Nanobody design against an aphid DUF4806 domain-containing protein

The target is a DUF4806 domain-containing protein from Aphidinae, or possibly one domain of it: MDNRSNSAFPQPKLPASLVDLLPINSNKTLYAVESLLQVEGCIKNKEELVKDFLLLKIGNRHNSLNSAVTAIFDLCFERSYASIFSYHGKTKKSFKALGIFQVMQDTLSGRVNSPQDTDTITKVIINILKHAKK

The starting binder is a nanobody, numbered sequentially like the target rather than by an antibody scheme: QVQLVESGGGLVQAGGSLRLSCGASGTSVDDLILGWYRQASGKQRELVASIILDDIILYADSVKGRFTISRDNAKNTVYLQMNSLKPEDTAVYYCKALDTSTVDGPIYWGQGTQVTVSS

Backbone model:
């Protein structure tokens, strides 16, 4: 059952699924995701919920780390909105500081066998952010 | 600028109820994420409840099932209904507004309202 169709009926407020906020496409969605991931009174295991969702969505369809990183990025962010970030945050909002980025890295951890693989993840993200344009 | 005014605090016996209100006024009120935090004496401020977007609600585990947050958008007011109050709920309760009209929009805090739950 699509939870969006249920918004027309009164019901007790329950925590929304964090994954229903993806891809992040607005300041409100960004703050919602980051707030739900932070431990400021948030329910534990939210990072695992997002990780399990991302793993399910990419499956075994991506033979290269570059392809997997790109797919996970597009599940988490709309590219047009992502133009607000730079990786290190020197000129724009920091991407590497995001809680959702830590979850993306955790999701990719099974594909990381060396420090060079970690560098590849970083390089792919930097390239995506450079080319994110509104 | 945004101003937040809390009300509804007070002294109540354990098991009792209180309803807090936080009225928001000023510019950008339509772009605010509103929530309630609390700070017990000698402790850090902690999240109690927040309404994110129209229908996404976050509660601290310690208040789930006892507290209910709601928002009246026409009045730009957020409420916290606190039922089955415990002495551990004693704190200053603060309304927080996060302005989402810009990427790094400001955070606003109310002056706080004291809630004291006697055993």
């Amino acid at each position: 059952m699509d939870n969006r169709s249920n918004s027309a009926f009164p019901q007790p407020k329950l925590p929304a699924s964090l994954v229903d906020l993806l891809p992040i496409n607005s300041n409100k969605t960004l703050y919602a995701v980051e707030s739900l991931l932070q431990v400021e009174g948030c329910i534990k295991n939210k990072e695992e919920l997002v990780k399990d969702f991302l793993l399910l969505k990419i499956g075994n369809r991506h033979n290269s780390l570059n392809s997997a990183v790109t797919a996970i990025f597009d599940l988490c962010f709309e590219r047009s909105y992502a133009s607000i970030f730079s990786y290190h945050g020197k000129t724009k909002k920091s991407f590497k500081a995001l809680g959702i980025f830590q979850v993306m890295q955790d999701t990719l951890s099974g594909r990381v066998n060396s420090p060079q693989d970690t560098d590849t993840i970083t390089k792919v993200i930097i390239n995506i952010l450079k080319h994110a344009k509104k | 600028q945004v101003q937040l005014v809390e009300s509804g605090g007070g002294l109540v016996q354990a098991g009792g109820s209180l309803r807090l209100s936080c009225g928001a006024s000023g510019t950008s009120v339509d772009d605010l994420i509103l929530g309630w935090y609390r700070q017990a004496s000698g402790k850090q401020r902690e999240l109690v409840a927040s309404i994110i977007l129209d229908d996404i609600i976050l509660y601290a585990d310690s208040v789930k099932g006892r507290f209910t947050i709601s928002r009246d958008n026409a009045k730009n007011t957020v409420y916290l209904q606190m039922n089955s109050l415990k002495p551990e709920d004693t704190a200053v309760y603060y309304c927080k507004a996060l302005d989402t009209s810009t990427v790094d929009g400001p955070i606003y805090w109310g002056q706080g309202t004291q809630v004291t739950v006697s055993s």

None of these binders has been made or tested, so every structure and binding effect is a prediction.

The first variant combines L53V+D54N+D104N in the binder, and it looks like a step backward in predicted binding. The replacements shorten a hydrophobic side chain in CDR2 and remove a negative charge from both CDR2 and CDR3. Neither this variant nor the starting design has a reliable position on the target, so contacts cannot explain the difference. The starting design remains the current lead.

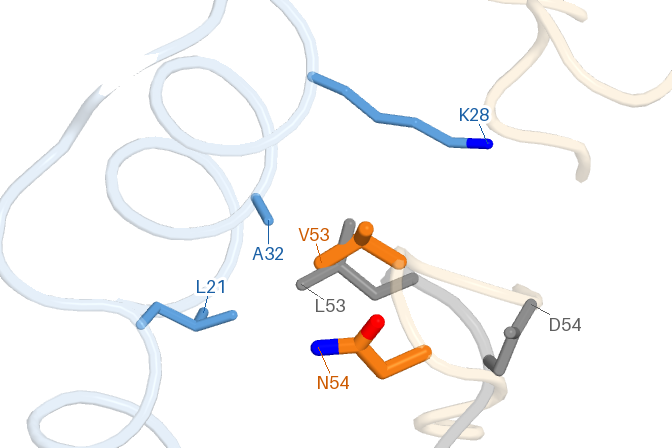
L53V+D54N near target L21, K28 and A32, with old side chains in gray, new ones in orange and target residues in blue. Only one of the repeated predictions is pictured each time, with dashes for its possible hydrogen bonds; the text counts only contacts that most of the models share.

Adding S101R to the binder should make binding much tighter. The nanobody now settles into a credible pose, yet the new CDR3 arginine only grazes target N27. So slight a contact does not explain the gain, and the effect may be indirect, perhaps through the shape of the loop. This variant becomes the current lead.

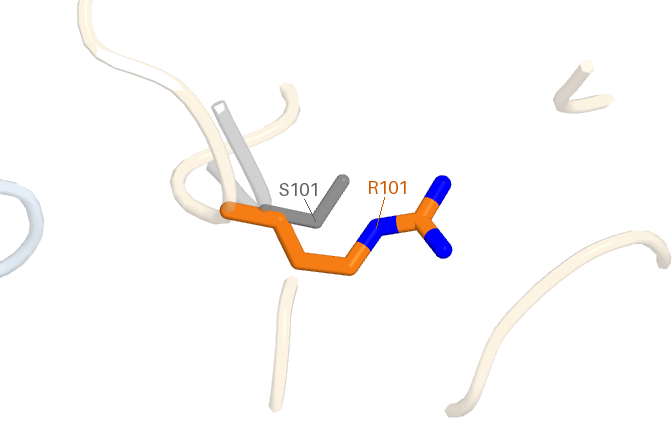
S101R, with no target residue near enough to be drawn.

The L98M variant is predicted to be severely impaired in binding. This CDR3 position packs against Y31, on a target helix, whether it holds leucine or methionine, so no lost contact accounts for the drop. Possibly a branched side chain supports the aromatic ring better than flexible methionine does. Leucine stays.

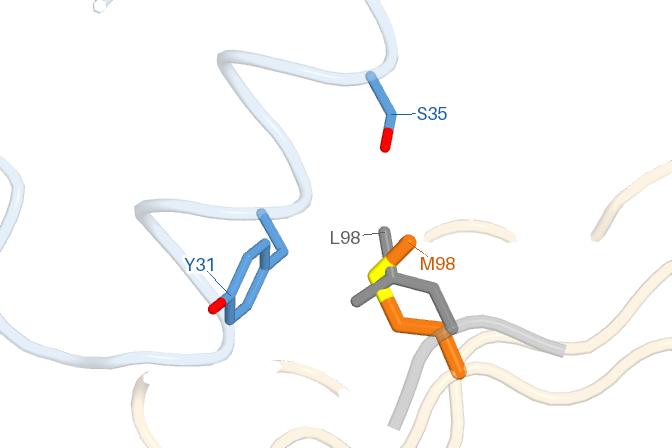
L98M beside target Y31 and S35.

The modelled interaction between the target and the G105D variant suffers badly. In the current lead, this CDR3 glycine forms a backbone hydrogen bond with target Y31, whereas with aspartate the binder has no dependable pose. Glycine allows close approaches and backbone angles that other residues resist, and the loop may need that freedom here. Glycine is kept.

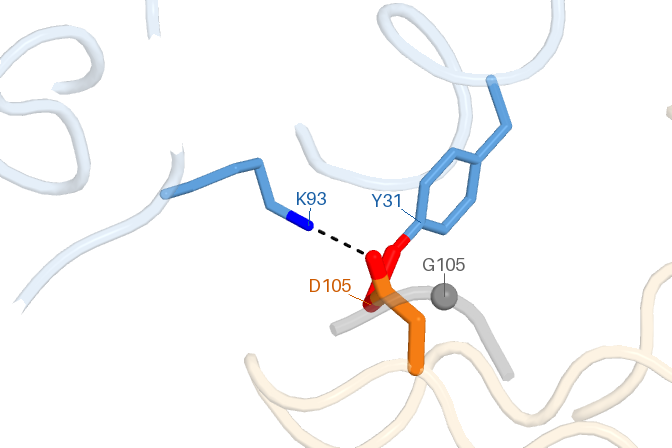
G105D near target Y31 and K93.

The I33V mutant looks like a large step backward in the predictions. Binder I33, in CDR1, also packs against target Y31. Valine is just one carbon smaller, yet the binder no longer docks convincingly, which suggests that the full reach of isoleucine matters. The current lead is unchanged.

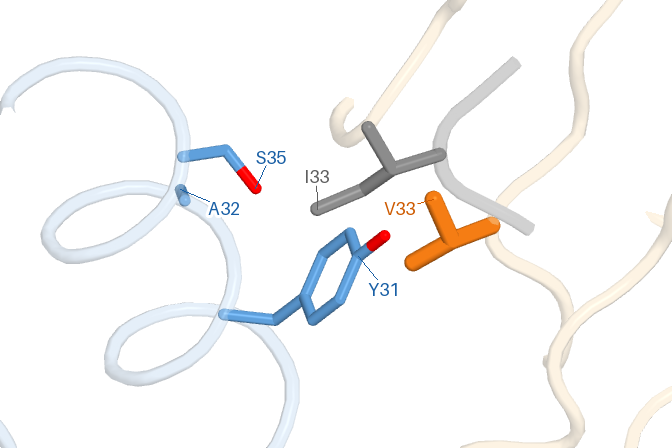
I33V with target Y31, A32 and S35.

Introducing T100S+D104W+G105S into CDR3 is expected to make binding far weaker. Beforehand, binder T100 rests against target K28, while D104 brushes target Y31 and G105 has its backbone hydrogen bond there. Afterward, no reliable pose remains. Losing the glycine is a plausible cause, given G105D, but the three effects cannot be separated. None is carried forward.

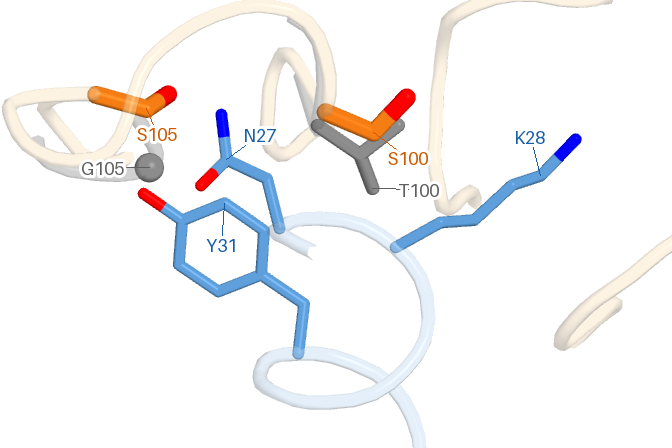
T100S+G105S with target N27, K28 and Y31.

In predicted binding, the L58Y variant is essentially unchanged. The binder's CDR2 leucine lies against target L36, V39 and I43. Tyrosine keeps V39 and reaches C42 but gives up the other two, apparently trading one hydrophobic patch for another of similar value. The current lead keeps leucine.

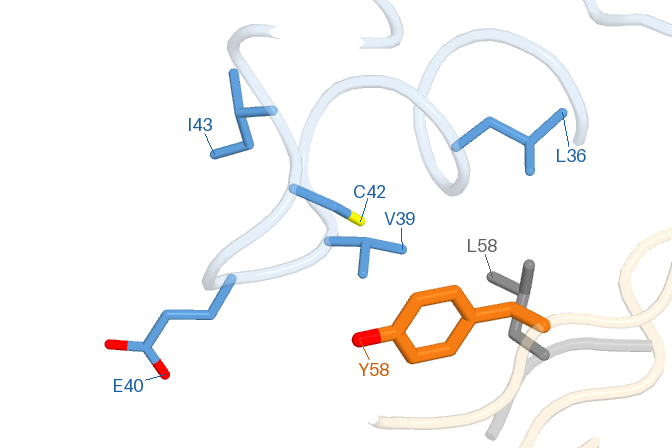
L58Y among target L36, V39, E40, C42 and I43.

The computed interaction between the target and the T100F variant benefits. Where threonine packs only against target K28, phenylalanine lies against N27, K28 and Y31, and a backbone hydrogen bond forms with N27. A broad ring can cover both the hydrocarbon stem of a lysine and a neighboring tyrosine, which probably outweighs the loss of a backbone hydrogen bond between binder D30 and target K28. The current lead now carries S101R+T100F.

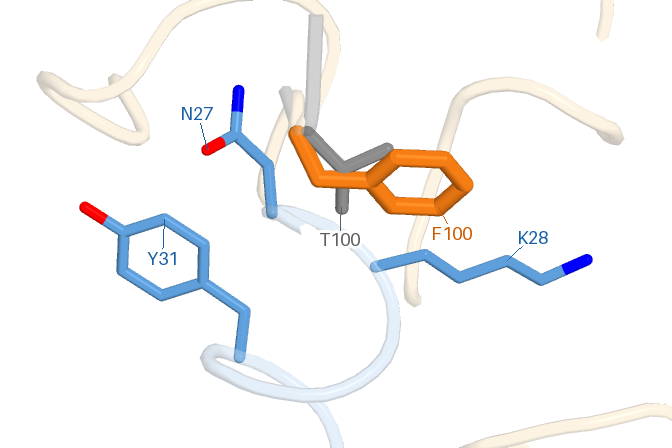
T100F against target N27, K28 and Y31.

The L98I mutant looks like a wash for predicted binding. Isoleucine packs against target Y31 as leucine does, although binder F100 loses its own contact with that ring. Set beside L98M, this suggests that either branched isomer can fill the site. With nothing gained, leucine remains.

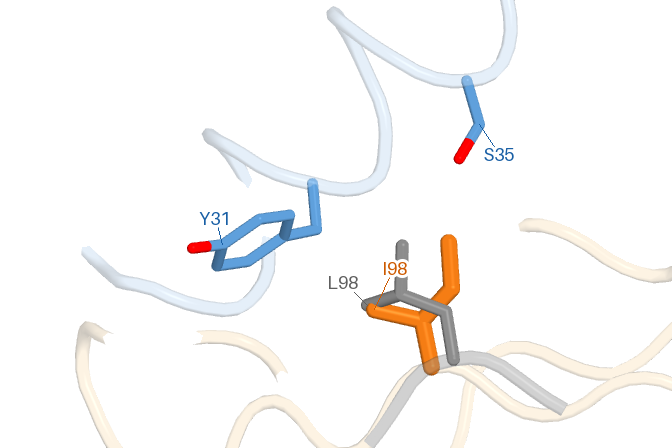
L98I beside target Y31 and S35.

Adding L53V alone should make binding little different. In CDR2, leucine touches target L21, K28 and A32, and the shorter valine retains K28 and A32. The reach to L21 therefore seems dispensable from this position. The replacement is not adopted in this step.

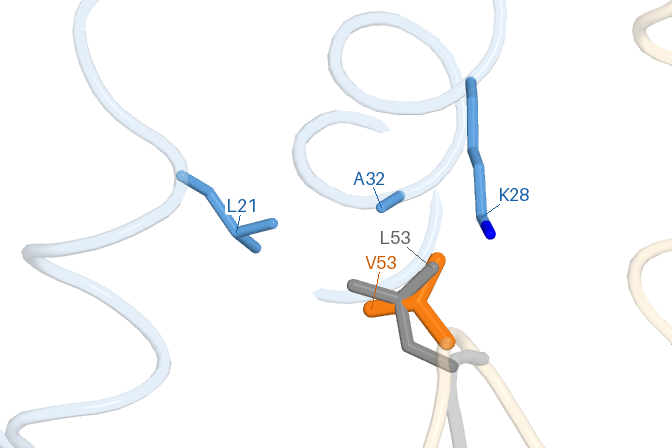
L53V with target L21, K28 and A32.

As modelled, the D104L variant is impaired in binding. The binder's aspartate makes only glancing contact with target Y31, while the leucine version gains a backbone hydrogen bond to it, so the contacts do not explain the decline. A hydrophobic side chain may simply suit this part of CDR3 less well than an acidic one. Aspartate stays.

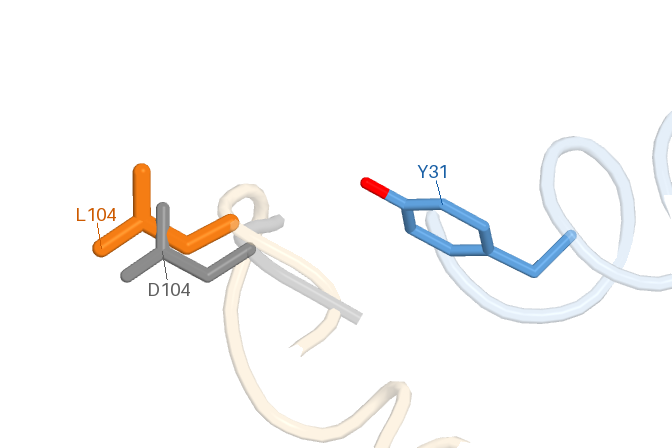
D104L next to target Y31.

The predicted interaction between the target and the T102S variant is largely unaffected. Threonine and serine both just skim target N27 and Y31 from CDR3, so the methyl group that distinguishes them appears to contribute little. The current lead stands.

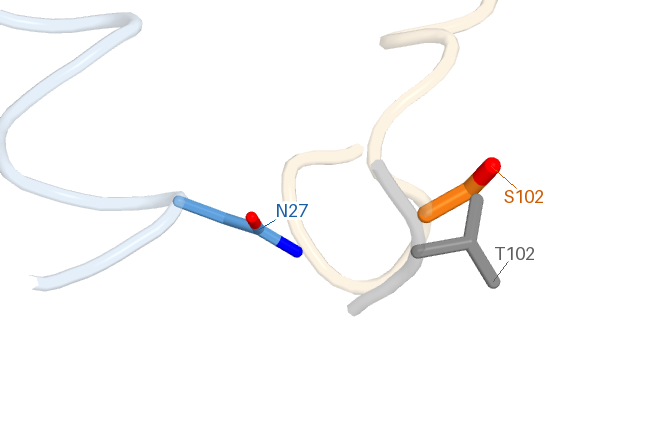
T102S near target N27.

The F100T+R101Q+T102G mutant looks like a major step backward in computed binding. Binder T100 still packs against target K28 and Y31 but lacks phenylalanine's packing and backbone hydrogen bond at N27. Binder Q101 picks up a backbone hydrogen bond with N27, G102 stays at the fringe, and the bond from binder D30 to target K28 returns. Reversing the helpful T100F probably contributes, though glycine may also loosen the loop. All three replacements are dropped.

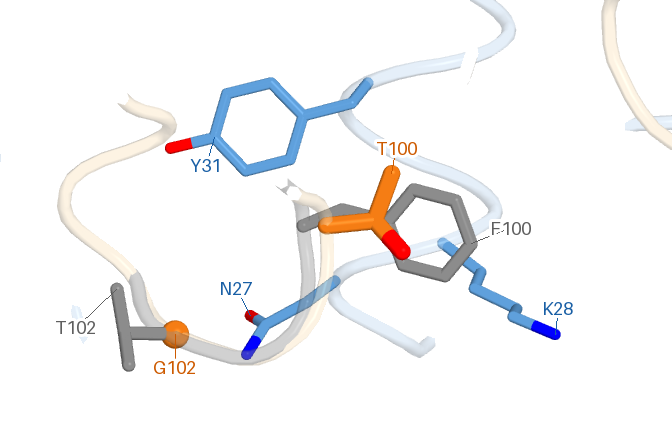
F100T+T102G with target N27, K28 and Y31.

Putting I33G into the binder should weaken binding greatly. Glycine removes the whole side chain that packs against target Y31, and no trustworthy pose survives. Together with I33V, this points to a CDR1 site that needs hydrophobic bulk. Isoleucine is retained.

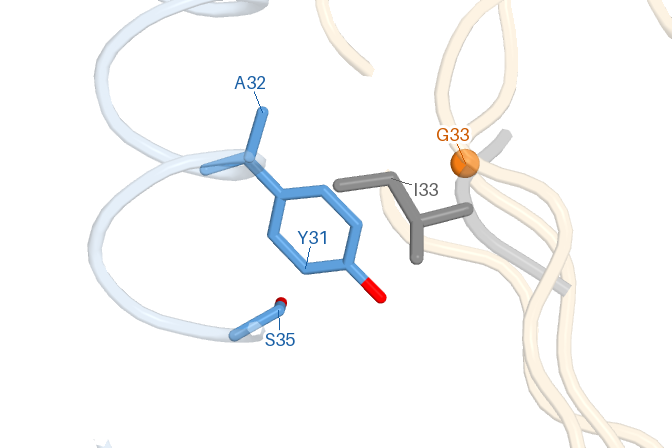
I33G with target Y31, A32 and S35.

Binding of the L53Y+I56N+I57R variant is predicted to be heavily impaired. In the current lead's CDR2, L53 contacts target L21, K28 and A32, I56 sits against target P15, L21 and L36, and I57 has no consistent partner. The variant loses its defined pose. Tyrosine could crowd the first site, and polar asparagine could be a poor match for the nonpolar second, but neither is tested alone. The current lead is kept.

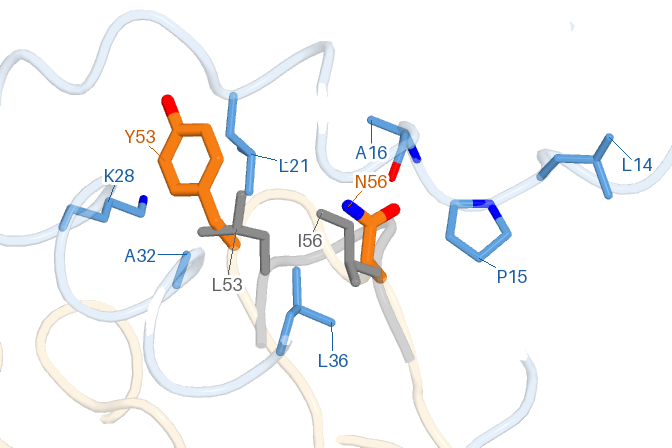
L53Y+I56N, with the variant laid onto the earlier design's pose, among target L14, P15, A16, L21, K28, A32 and L36.

The interaction between the target and the L58E variant is computed to be about the same. Glutamate preserves leucine's packing against target L36 and V39 and adds a salt bridge to target K46, while binder F100 loses contact with target Y31. Exposed salt bridges often yield little, because both charges must shed water, and that may apply here. Leucine stays.

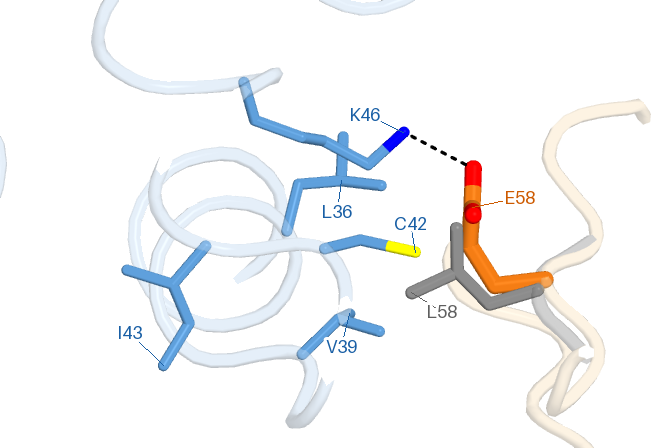
L58E with target L36, V39, C42, I43 and K46.

The I56W mutant looks like a setback in predicted binding. Tryptophan keeps target L36 but exchanges P15 and L21 for A16, S17 and L18, and it hydrogen-bonds to the backbone of A16. Elsewhere, binder R101 gains a backbone hydrogen bond with target N27, and binder L47 loses its packing on target V39. The large ring may fit isoleucine's niche poorly and shift the binder, so new contacts need not mean a better fit. It is not carried forward.

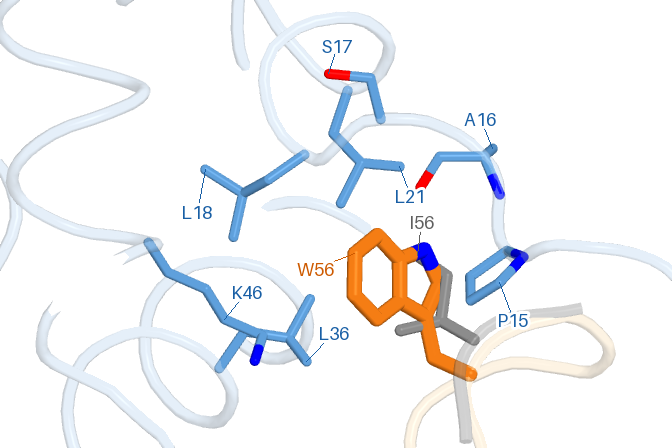
I56W among target P15, A16, S17, L18, L21, L36 and K46.

Adding L53V+R101S+D104E to the binder should make binding tighter. Valine again keeps target K28 and A32 while releasing L21, and serine grazes target N27 just as arginine does. Glutamate keeps the negative charge at binder position 104 and turns a faint contact with target Y31 into a backbone hydrogen bond. Since L53V alone is neutral, the CDR3 replacements are tempting explanations, but neither is isolated, and D104L forms such a bond without benefit. This variant becomes the current lead, showing that the arginine is dispensable in this setting.

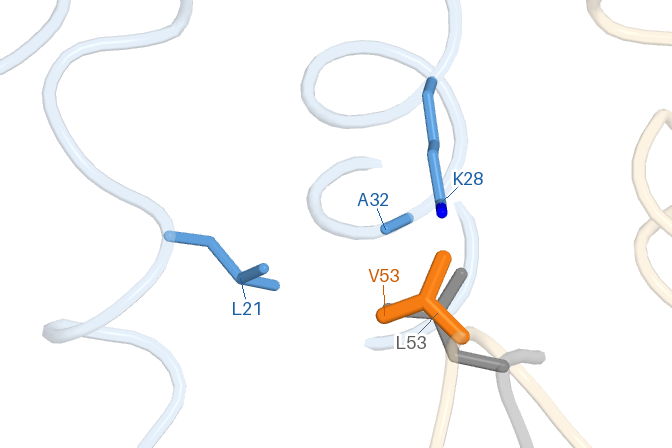
L53V with target L21, K28 and A32.

That last variant is the best design overall, with a confidently modelled interface and far better predicted binding than the start. Because position 101 has returned to serine, its net replacements are L53V+T100F+D104E.

Its sequence is: QVQLVESGGGLVQAGGSLRLSCGASGTSVDDLILGWYRQASGKQRELVASIIVDDIILYADSVKGRFTISRDNAKNTVYLQMNSLKPEDTAVYYCKALDFSTVEGPIYWGQGTQVTVSS

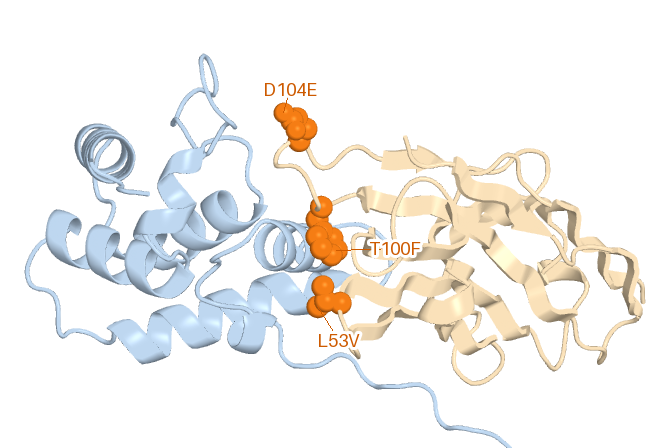
The whole final complex, with the target in pale blue, the binder in pale orange and side chains that differ from the start as orange spheres.

The predictions favor a binder that surrounds target Y31. Against that ring they prefer isoleucine at binder position 33, a branched leucine or isoleucine at 98, and phenylalanine at 100, which also covers target N27 and K28. Binder V103, E104 and G105 form backbone hydrogen bonds with Y31, and V103 also packs against target I84 and K93. Glycine is favored at 105, and an acidic residue appears to suit 104.

From CDR2, the models favor medium-sized aliphatic side chains: I52 against target A32 and L36, valine or leucine at 53 against K28 and A32, and I56 against A16, L21 and L36. Binder D54 adds a salt bridge to target K28 and binder D55 touches target K13, though neither is probed alone. Binder position 58 is more forgiving, accepting leucine, tyrosine or glutamate, and 102 takes threonine or serine. The predictions argue against shrinking binder position 33, giving 105 a side chain, or placing methionine at 98, leucine at 104 or tryptophan at 56.